Researcher: A lysine stands out from one helix of our target, a HEPN domain-containing protein, and meets both an aspartate and a phenylalanine of the starting antibody Fv.

Target: MEFLKRNAIDFLNYAKLLLRDGKYNLALFSLEQALQLWLKYYISTLTGSFPKACDVVNLLRRIIELTKNEKLKEILDSEISTLDLLKQAYIASRYLPTNYDKEAVEKALNIVEAILNELGIS

Starting design: VH: QVQLVQSGAEVKKPGASVKVSCKAFGYTFTKYGIHWVRQAPGQGLEWVGWIGPSSFLTNYAQKFQGRVTMTRDTSISTAYMELSRLRSDDTAVYYCARGLSSYNFGGAAEYWGQGTMVTVSS VL: DIQMTQSPSSVSASVGDRVTIACRASQSVVFDLNWYQQRPGKAPQLLIYATNRLQSGVPSRFSGSGSGTDFTLTINSLQPEDFATYYCQQEWLGQATFGGGTKLEIK

Modelled complex:
Amino acid sequence: MEFLKRNAIDFLNYAKLLLRDGKYNLALFSLEQALQLWLKYYISTLTGSFPKACDVVNLLRRIIELTKNEKLKEILDSEISTLDLLKQAYIASRYLPTNYDKEAVEKALNIVEAILNELGIS
Amino acid sequence: QVQLVQSGAEVKKPGASVKVSCKAFGYTFTKYGIHWVRQAPGQGLEWVGWIGPSSFLTNYAQKFQGRVTMTRDTSISTAYMELSRLRSDDTAVYYCARGLSSYNFGGAAEYWGQGTMVTVSS
Amino acid sequence: DIQMTQSPSSVSASVGDRVTIACRASQSVVFDLNWYQQRPGKAPQLLIYATNRLQSGVPSRFSGSGSGTDFTLTINSLQPEDFATYYCQQEWLGQATFGGGTKLEIK
């Protein structure tokens, strides 16, 4: 399971570099991958396994249910539209020309970092 | 022009709370987060925490978890930092600062308030 | 928590000198490293963000470099207004930690 943690960190680093270079679609894709892998890693530390086919919103709901984490619930409830954007960026980056801008990527980065920090990636 | 104007100096006894305000001018308040940084007399800078464009999006330094609350009132473009259970070693100048990016979590502090001296003495 | 070790704690230099200040993080922060200048009695001012990007209005004699854990602020051809205290600050994953500061004094 440590490979999930390592890969999540790598994708987060890539997302930041891609954002710095103005590659916004790829930055969002990498950011979604970082979040997904870390959430799967975190669930594995709690239960010994992880869901193989889940989006980041469902993974977050599972963690909130398992931990009763109120701050994470507040983030999910208030930032659901940004989390849905991440889900869409994963799909759209492969099939559709989408014009994500810097501000959208920066907002998504803030929210992902808040979630990861709450779950102990620091 | 961007300007942050802080509330006046406070003198408090150990065990009390203090609430420092930071009124913002010259930009769209709801698009940027606010850092809080303190400096004890003759000492270096110490990050206290950050509140994002949304009031629930907060991150506090570990040392202040459980004692600090950051809020914002968008109707008057004002951010607040409240520190409870004050000790003599909380004596410092407290600065607010606007982040460089609209959504950069913990990002570089571009514009700084004038500082608020908080003195904690018995 | 990421600890920032800044060195030297103080340095004496003359106008026209070149000065370097080092900052080391306890773990990689990739490029999430900022530099601030603080003159006595003033609020800090941002000099450099994202390792090597100059803030608007900062003279080109200031430069930043590094990556991962090791970062450097360089001041070429010191001017009288550059005598101040300098702080590095990491911002990895929504945590921010300042270095201990470097006081730059006139020789």

Modeller: The structures are computed rather than measured, so every effect on binding is a prediction too. Numbering runs sequentially along each chain, not by an antibody scheme. That lysine is target K16, part of a mostly helical site.

Researcher: The first variant is heavy-chain N59E/F105Y. The asparagine hydrogen-bonds to target N117, while the phenylalanine rests against target N110 and A114 and makes a backbone hydrogen bond to N110. What happens?

Modeller: It is a poorer predicted binder, so the start remains the working design. Its placement on the target is too uncertain to read contacts from, and neither swap can be blamed alone.

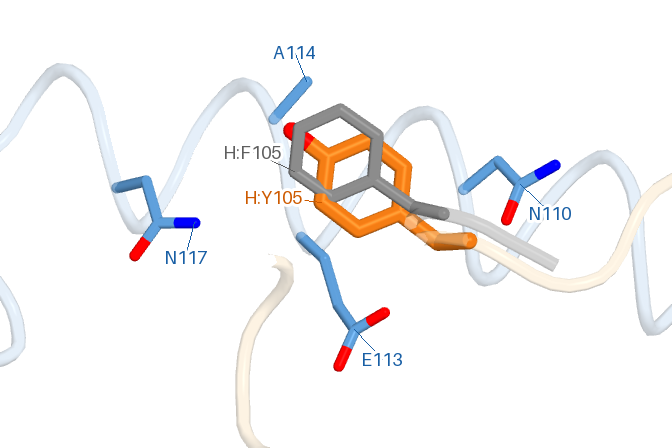
Heavy-chain F105Y near target N110, E113, A114 and N117, with the old side chain gray, the new one orange and target residues blue. These views use one predicted model apiece and draw its polar contacts as dashes; the discussion ignores those that don't recur across predictions.

Researcher: What about heavy-chain Y103S? This CDR-H3 tyrosine lies against target E103, E106 and K107, with a backbone hydrogen bond to N110.

Modeller: The predicted effect is negative, and no reliable pose emerges. A broad ring can cover the carbon stems of glutamate and lysine, and serine is probably too small to do that.

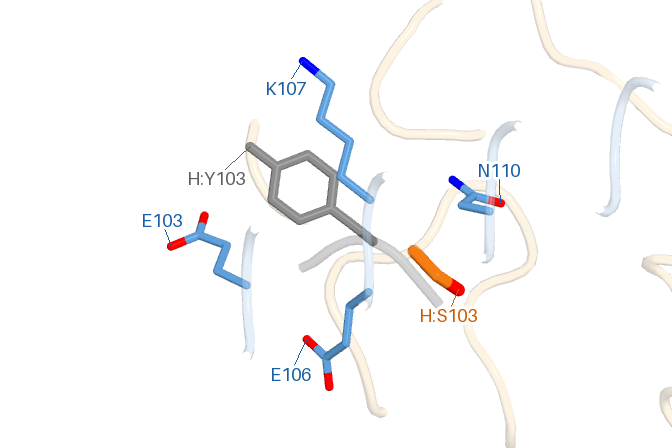
Heavy-chain Y103S with target E103, E106, K107 and N110.

Researcher: And light-chain L93R, where the CDR-L3 leucine touches target L12 and I121?

Modeller: It scores below the working design in the predictions. Where the arginine would sit is unclear, but a long, charged side chain plausibly suits that hydrophobic patch badly.

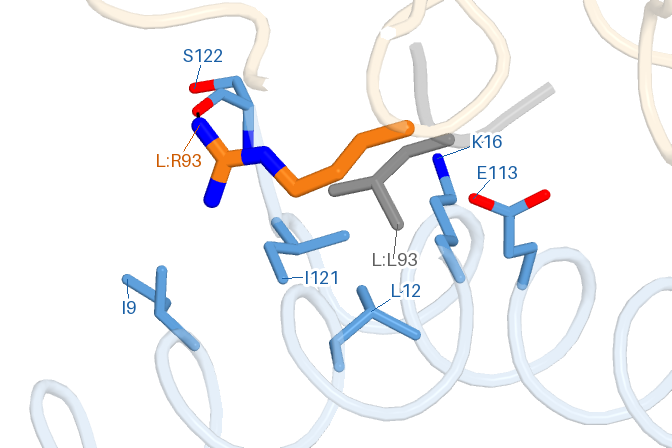
Light-chain L93R among target I9, L12, K16, E113, I121 and S122.

Researcher: Next, heavy-chain L57D/S102N comes with light-chain F31G. The leucine grazes target A114, the serine brushes target E103 and E106, and the phenylalanine covers target K16 and L17.

Modeller: This is a poorer predicted binder, with no dependable geometry. Glycine removes the ring's packing surface, which may matter, though the other swaps could contribute.

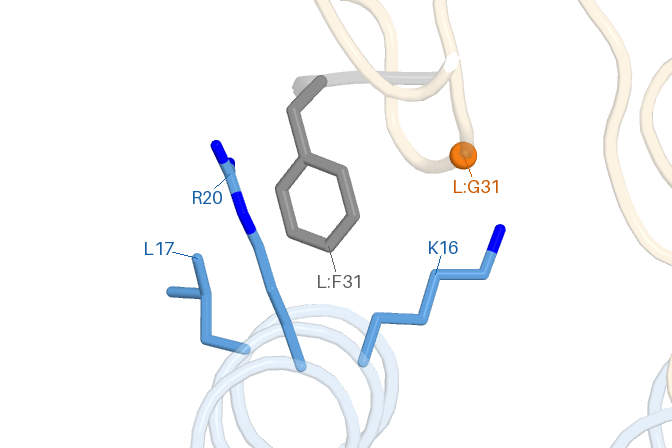
Light-chain F31G, laid onto the earlier design's pose, beside target K16, L17 and R20.

Researcher: Light-chain G94 only skims target E113. How does G94D fare?

Modeller: Its predicted effect is negative. The contacts are unresolved, so repulsion between the new carboxylate and target E113 is only an inference.

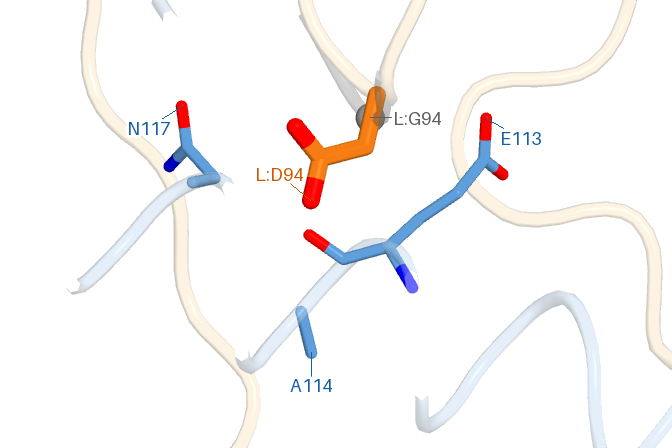
Light-chain G94D near target E113, A114 and N117.

Researcher: Take heavy-chain F56G with light-chain F31D/N52D. Heavy-chain F56 spreads over target E74, I75, S78 and E79. Light-chain F31 sits on target K16 and L17, and light-chain N52 just reaches target R20.

Modeller: The modelled variant scores below the working design and cannot be placed with confidence. Acids might seem suited to target K16 and R20, but any attraction may be outweighed by losing both aromatic rings.

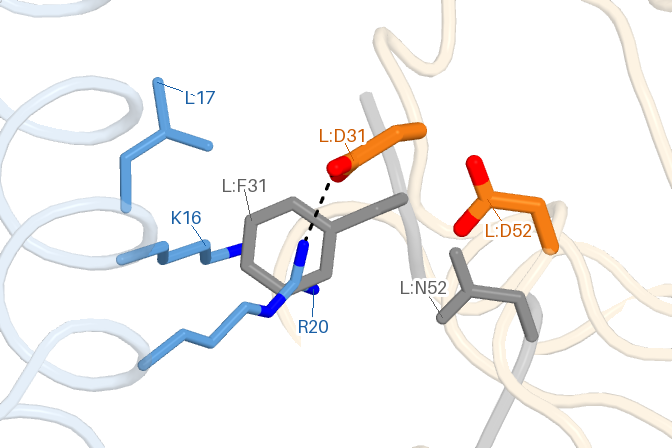
Light-chain F31D/N52D with target K16, L17 and R20.

Researcher: What if those light-chain positions take F31M/N52Q, alongside heavy-chain N104M? Heavy-chain N104 makes a backbone hydrogen bond to target N110.

Modeller: That gives a poorer predicted binder. Methionine is hydrophobic but lacks phenylalanine's flat face; without a trustworthy pose, though, the contacts explain nothing here.

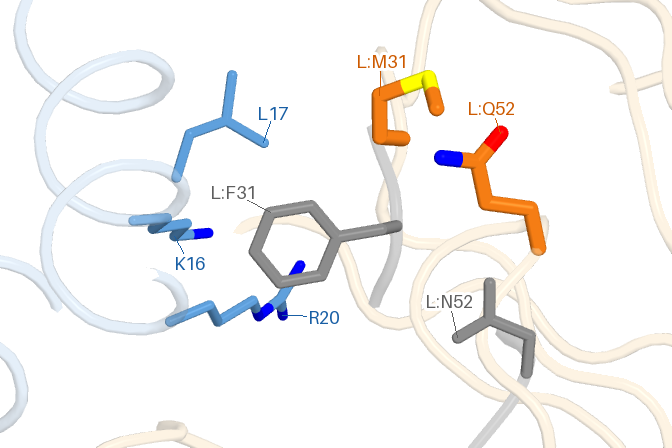
Light-chain F31M/N52Q beside target K16, L17 and R20.

Researcher: Now heavy-chain N59Y/N104Q with light-chain L93Y. The old residues contact, in order, target N117, target N110, and the target's L12 and I121 patch.

Modeller: The predicted effect is negative, so the start is still the working design. All the swaps add bulk, which makes crowding conceivable, but the arrangement is too uncertain to show it.

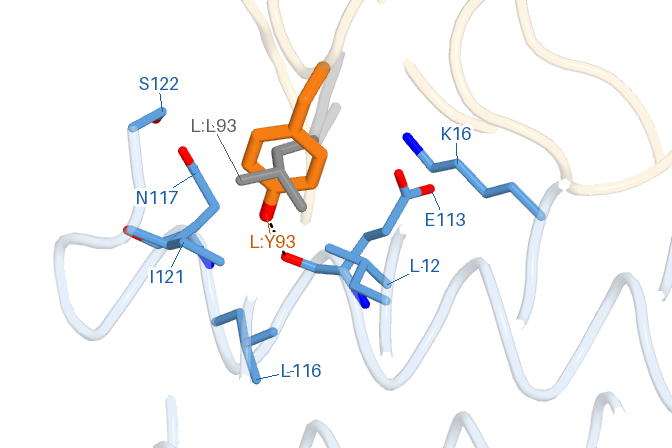
Light-chain L93Y with target residues including L12, E113, L116, N117 and I121.

Researcher: How about light-chain L93I alone, at that same patch of target L12 and I121?

Modeller: It is a better predicted binder and becomes the working design. Isoleucine keeps those contacts and also meets target E113, while light-chain W92 gains a backbone hydrogen bond to target K16. Branching nearer the backbone may settle the loop while preserving the hydrophobic fit.

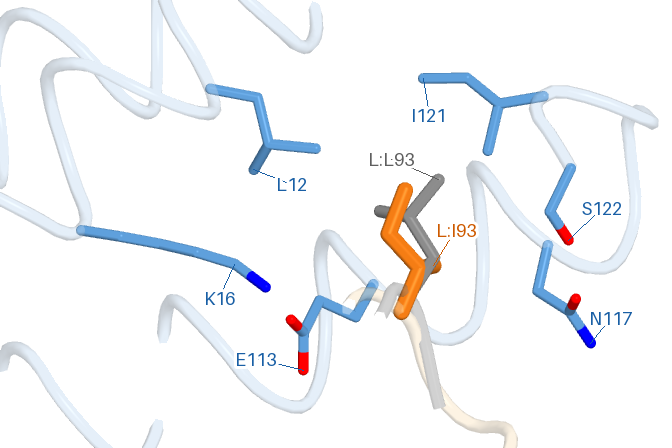
Light-chain L93I among target L12, K16, E113, N117, I121 and S122.

Researcher: From there comes heavy-chain Y103L with light-chain F31W/G94R. The tyrosine still contacts target E103, E106, K107 and N110. The phenylalanine now leans on target L17 and R20, and the glycine grazes target E113.

Modeller: In the predictions it scores below the working design, with no well-defined pose. That fits a preference for a ring at heavy-chain 103, as the serine variant suggests, but the larger light-chain residues could also be responsible.

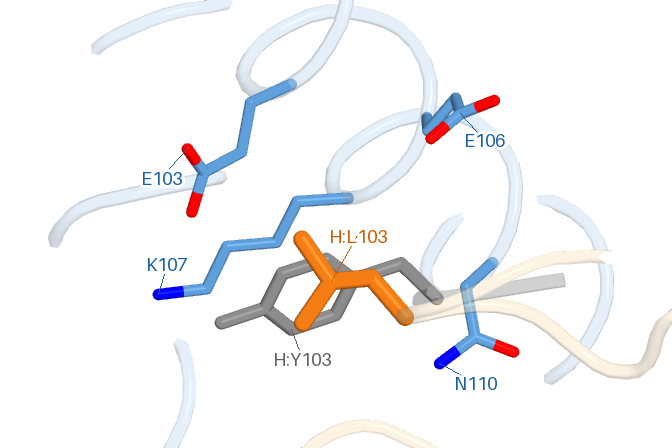
Heavy-chain Y103L with target E103, E106, K107 and N110.

Researcher: And heavy-chain S102K with light-chain V30L? The serine hardly reaches target E106, and the valine touches target N13.

Modeller: The predicted effect is positive, and both swaps are carried forward. The lysine lies against target E103 and forms a salt bridge with it, while the leucine extends across target N13, K16 and L17. Heavy-chain N59 also picks up packing against target N117. Charge pairing and longer reach may both help, but their shares cannot be separated.

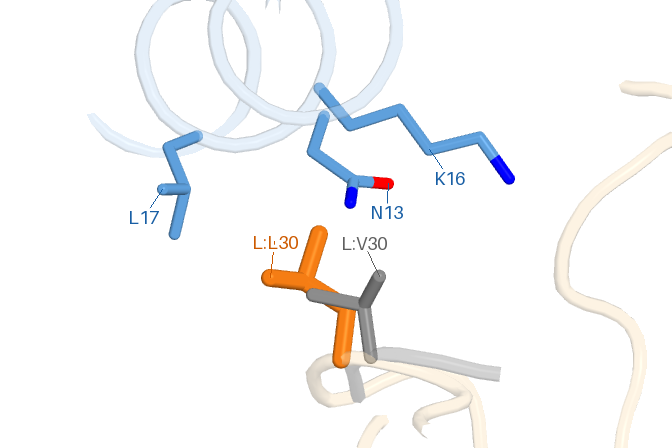
Light-chain V30L beside target N13, K16 and L17.

Researcher: Consider heavy-chain F105Y with light-chain E91K/G94S. The phenylalanine currently rests on target N110, E113 and A114. The glutamate has only glancing contact with target K16, as does the glycine with target E113 and N117.

Modeller: This is a far better predicted binder, and all three swaps enter the working design. The tyrosine occupies a different patch, against target L19, E106 and L109. The lysine forms a salt bridge with target E113, and the serine hydrogen-bonds to that residue's backbone and touches target N117.

Elsewhere, heavy-chain W50 gains packing against target N110, and light-chain I93 trades a backbone hydrogen bond to target N117 for packing. Heavy-chain T58 loses its hydrogen bond to target K71, and heavy-chain N59 its packing against target N117.

Replacing an acid with a base near target E113 plausibly helps, but no swap is isolated. Heavy-chain F105Y also appears in the poorer variant with N59E, so its value may depend on its partners.

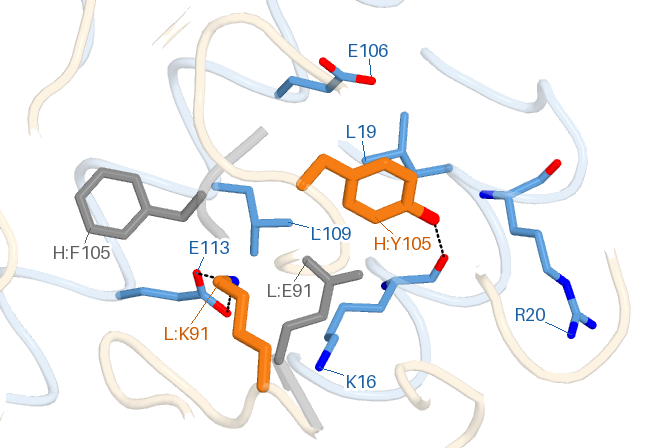
Heavy-chain F105Y and light-chain E91K, with the old binder laid onto the new pose, among target K16, L19, R20, E106, L109 and E113.

Researcher: What about heavy-chain N104I/Y105F with light-chain S94R? The asparagine now only brushes target N110, and the tyrosine and serine have the contacts you just described.

Modeller: The predicted effect is strongly negative. Isoleucine reaches target L109, but phenylalanine leaves the tyrosine's patch and merely skims target N110 and E113. Arginine hydrogen-bonds to target N110 and lies along E113, A114 and N117, without serine's bond to the backbone.

Heavy-chain T58 and N59 recover hydrogen bonds to target K71 and N117, respectively. However, heavy-chain W50 loses its packing against target N110, and light-chain I93 against target E113 and N117. The tyrosine and serine hydroxyls may help hold the working design's arrangement, though these swaps cannot be judged separately.

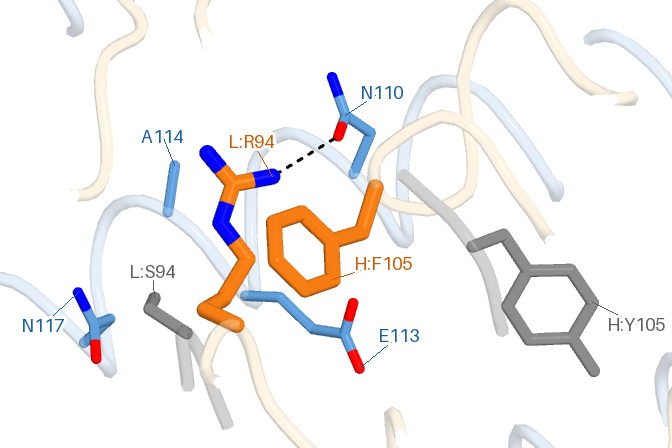
Heavy-chain Y105F and light-chain S94R, with the old binder laid onto the new pose, near target N110, E113, A114 and N117.

Researcher: And light-chain D32Q/I93Y/S94H? The aspartate forms a salt bridge with target K16, and the isoleucine contacts target E113, N117 and I121. The serine bonds to the backbone of target E113 and touches N117.

Modeller: Its predicted binding scores below that of the working design, which stays. Glutamine packs against target K16 and hydrogen-bonds to it. Tyrosine contacts target L12, E113, L116 and I121 and bonds to the backbone of E113 and N117, while histidine rests on target A114 and N117. These contacts may not repay the loss of the salt bridge and serine's hydrogen bond.

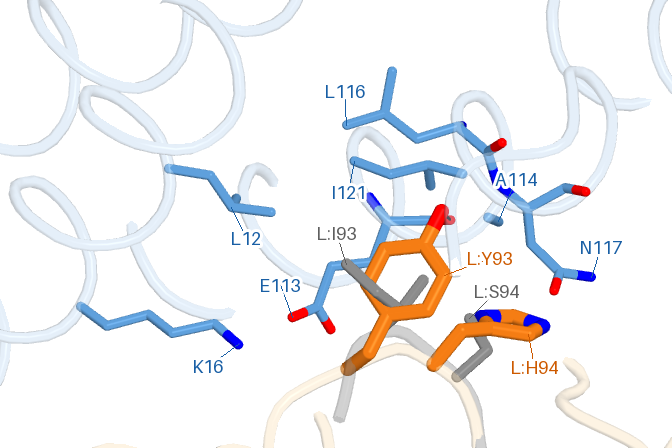
Light-chain I93Y/S94H with target residues including L12, E113, A114, L116, N117 and I121.

Researcher: Which design comes out best overall?

Modeller: The one carrying heavy-chain S102K/F105Y and light-chain V30L/E91K/L93I/G94S. It is a far better predicted binder than the start, and its interface is modelled with confidence.

Final design: VH: QVQLVQSGAEVKKPGASVKVSCKAFGYTFTKYGIHWVRQAPGQGLEWVGWIGPSSFLTNYAQKFQGRVTMTRDTSISTAYMELSRLRSDDTAVYYCARGLSKYNYGGAAEYWGQGTMVTVSS VL: DIQMTQSPSSVSASVGDRVTIACRASQSVLFDLNWYQQRPGKAPQLLIYATNRLQSGVPSRFSGSGSGTDFTLTINSLQPEDFATYYCQQKWISQATFGGGTKLEIK

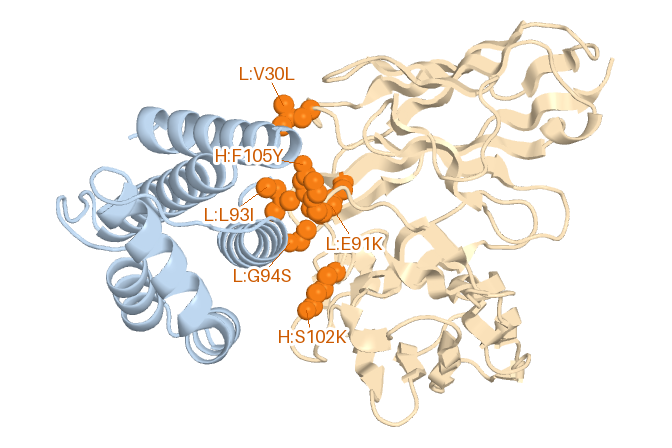
The whole final complex, with the target pale blue, the binder pale orange and side chains that differ from the start as orange spheres.

Researcher: So what does this target want from a binder?

Modeller: The predictions favor complementary charges: lysines at heavy-chain 102 and light-chain 91 for target E103 and E113, and aspartate at light-chain 32 for target K16. They favor rings against the helices, with heavy-chain Y103 over target E103, E106, K107 and N110, heavy-chain Y105 by target L19 and L109, and light-chain F31 over target K16, L17 and R20. Heavy-chain W50 and F56 add packing at target N110 and S78.

The preferred light chain also has leucine at 30 beside target N13 and K16, isoleucine at 93 against target I121, and a small hydrogen-bond donor, serine, at 94.

Single swaps argue against serine at heavy-chain 103, arginine at light-chain 93 and aspartate at light-chain 94, and for isoleucine over leucine at light-chain 93. The other preferences rest on grouped swaps or modelled contacts and are less certain, as is the advice to avoid stripping interface rings or putting bulky residues at light-chain 93 and 94.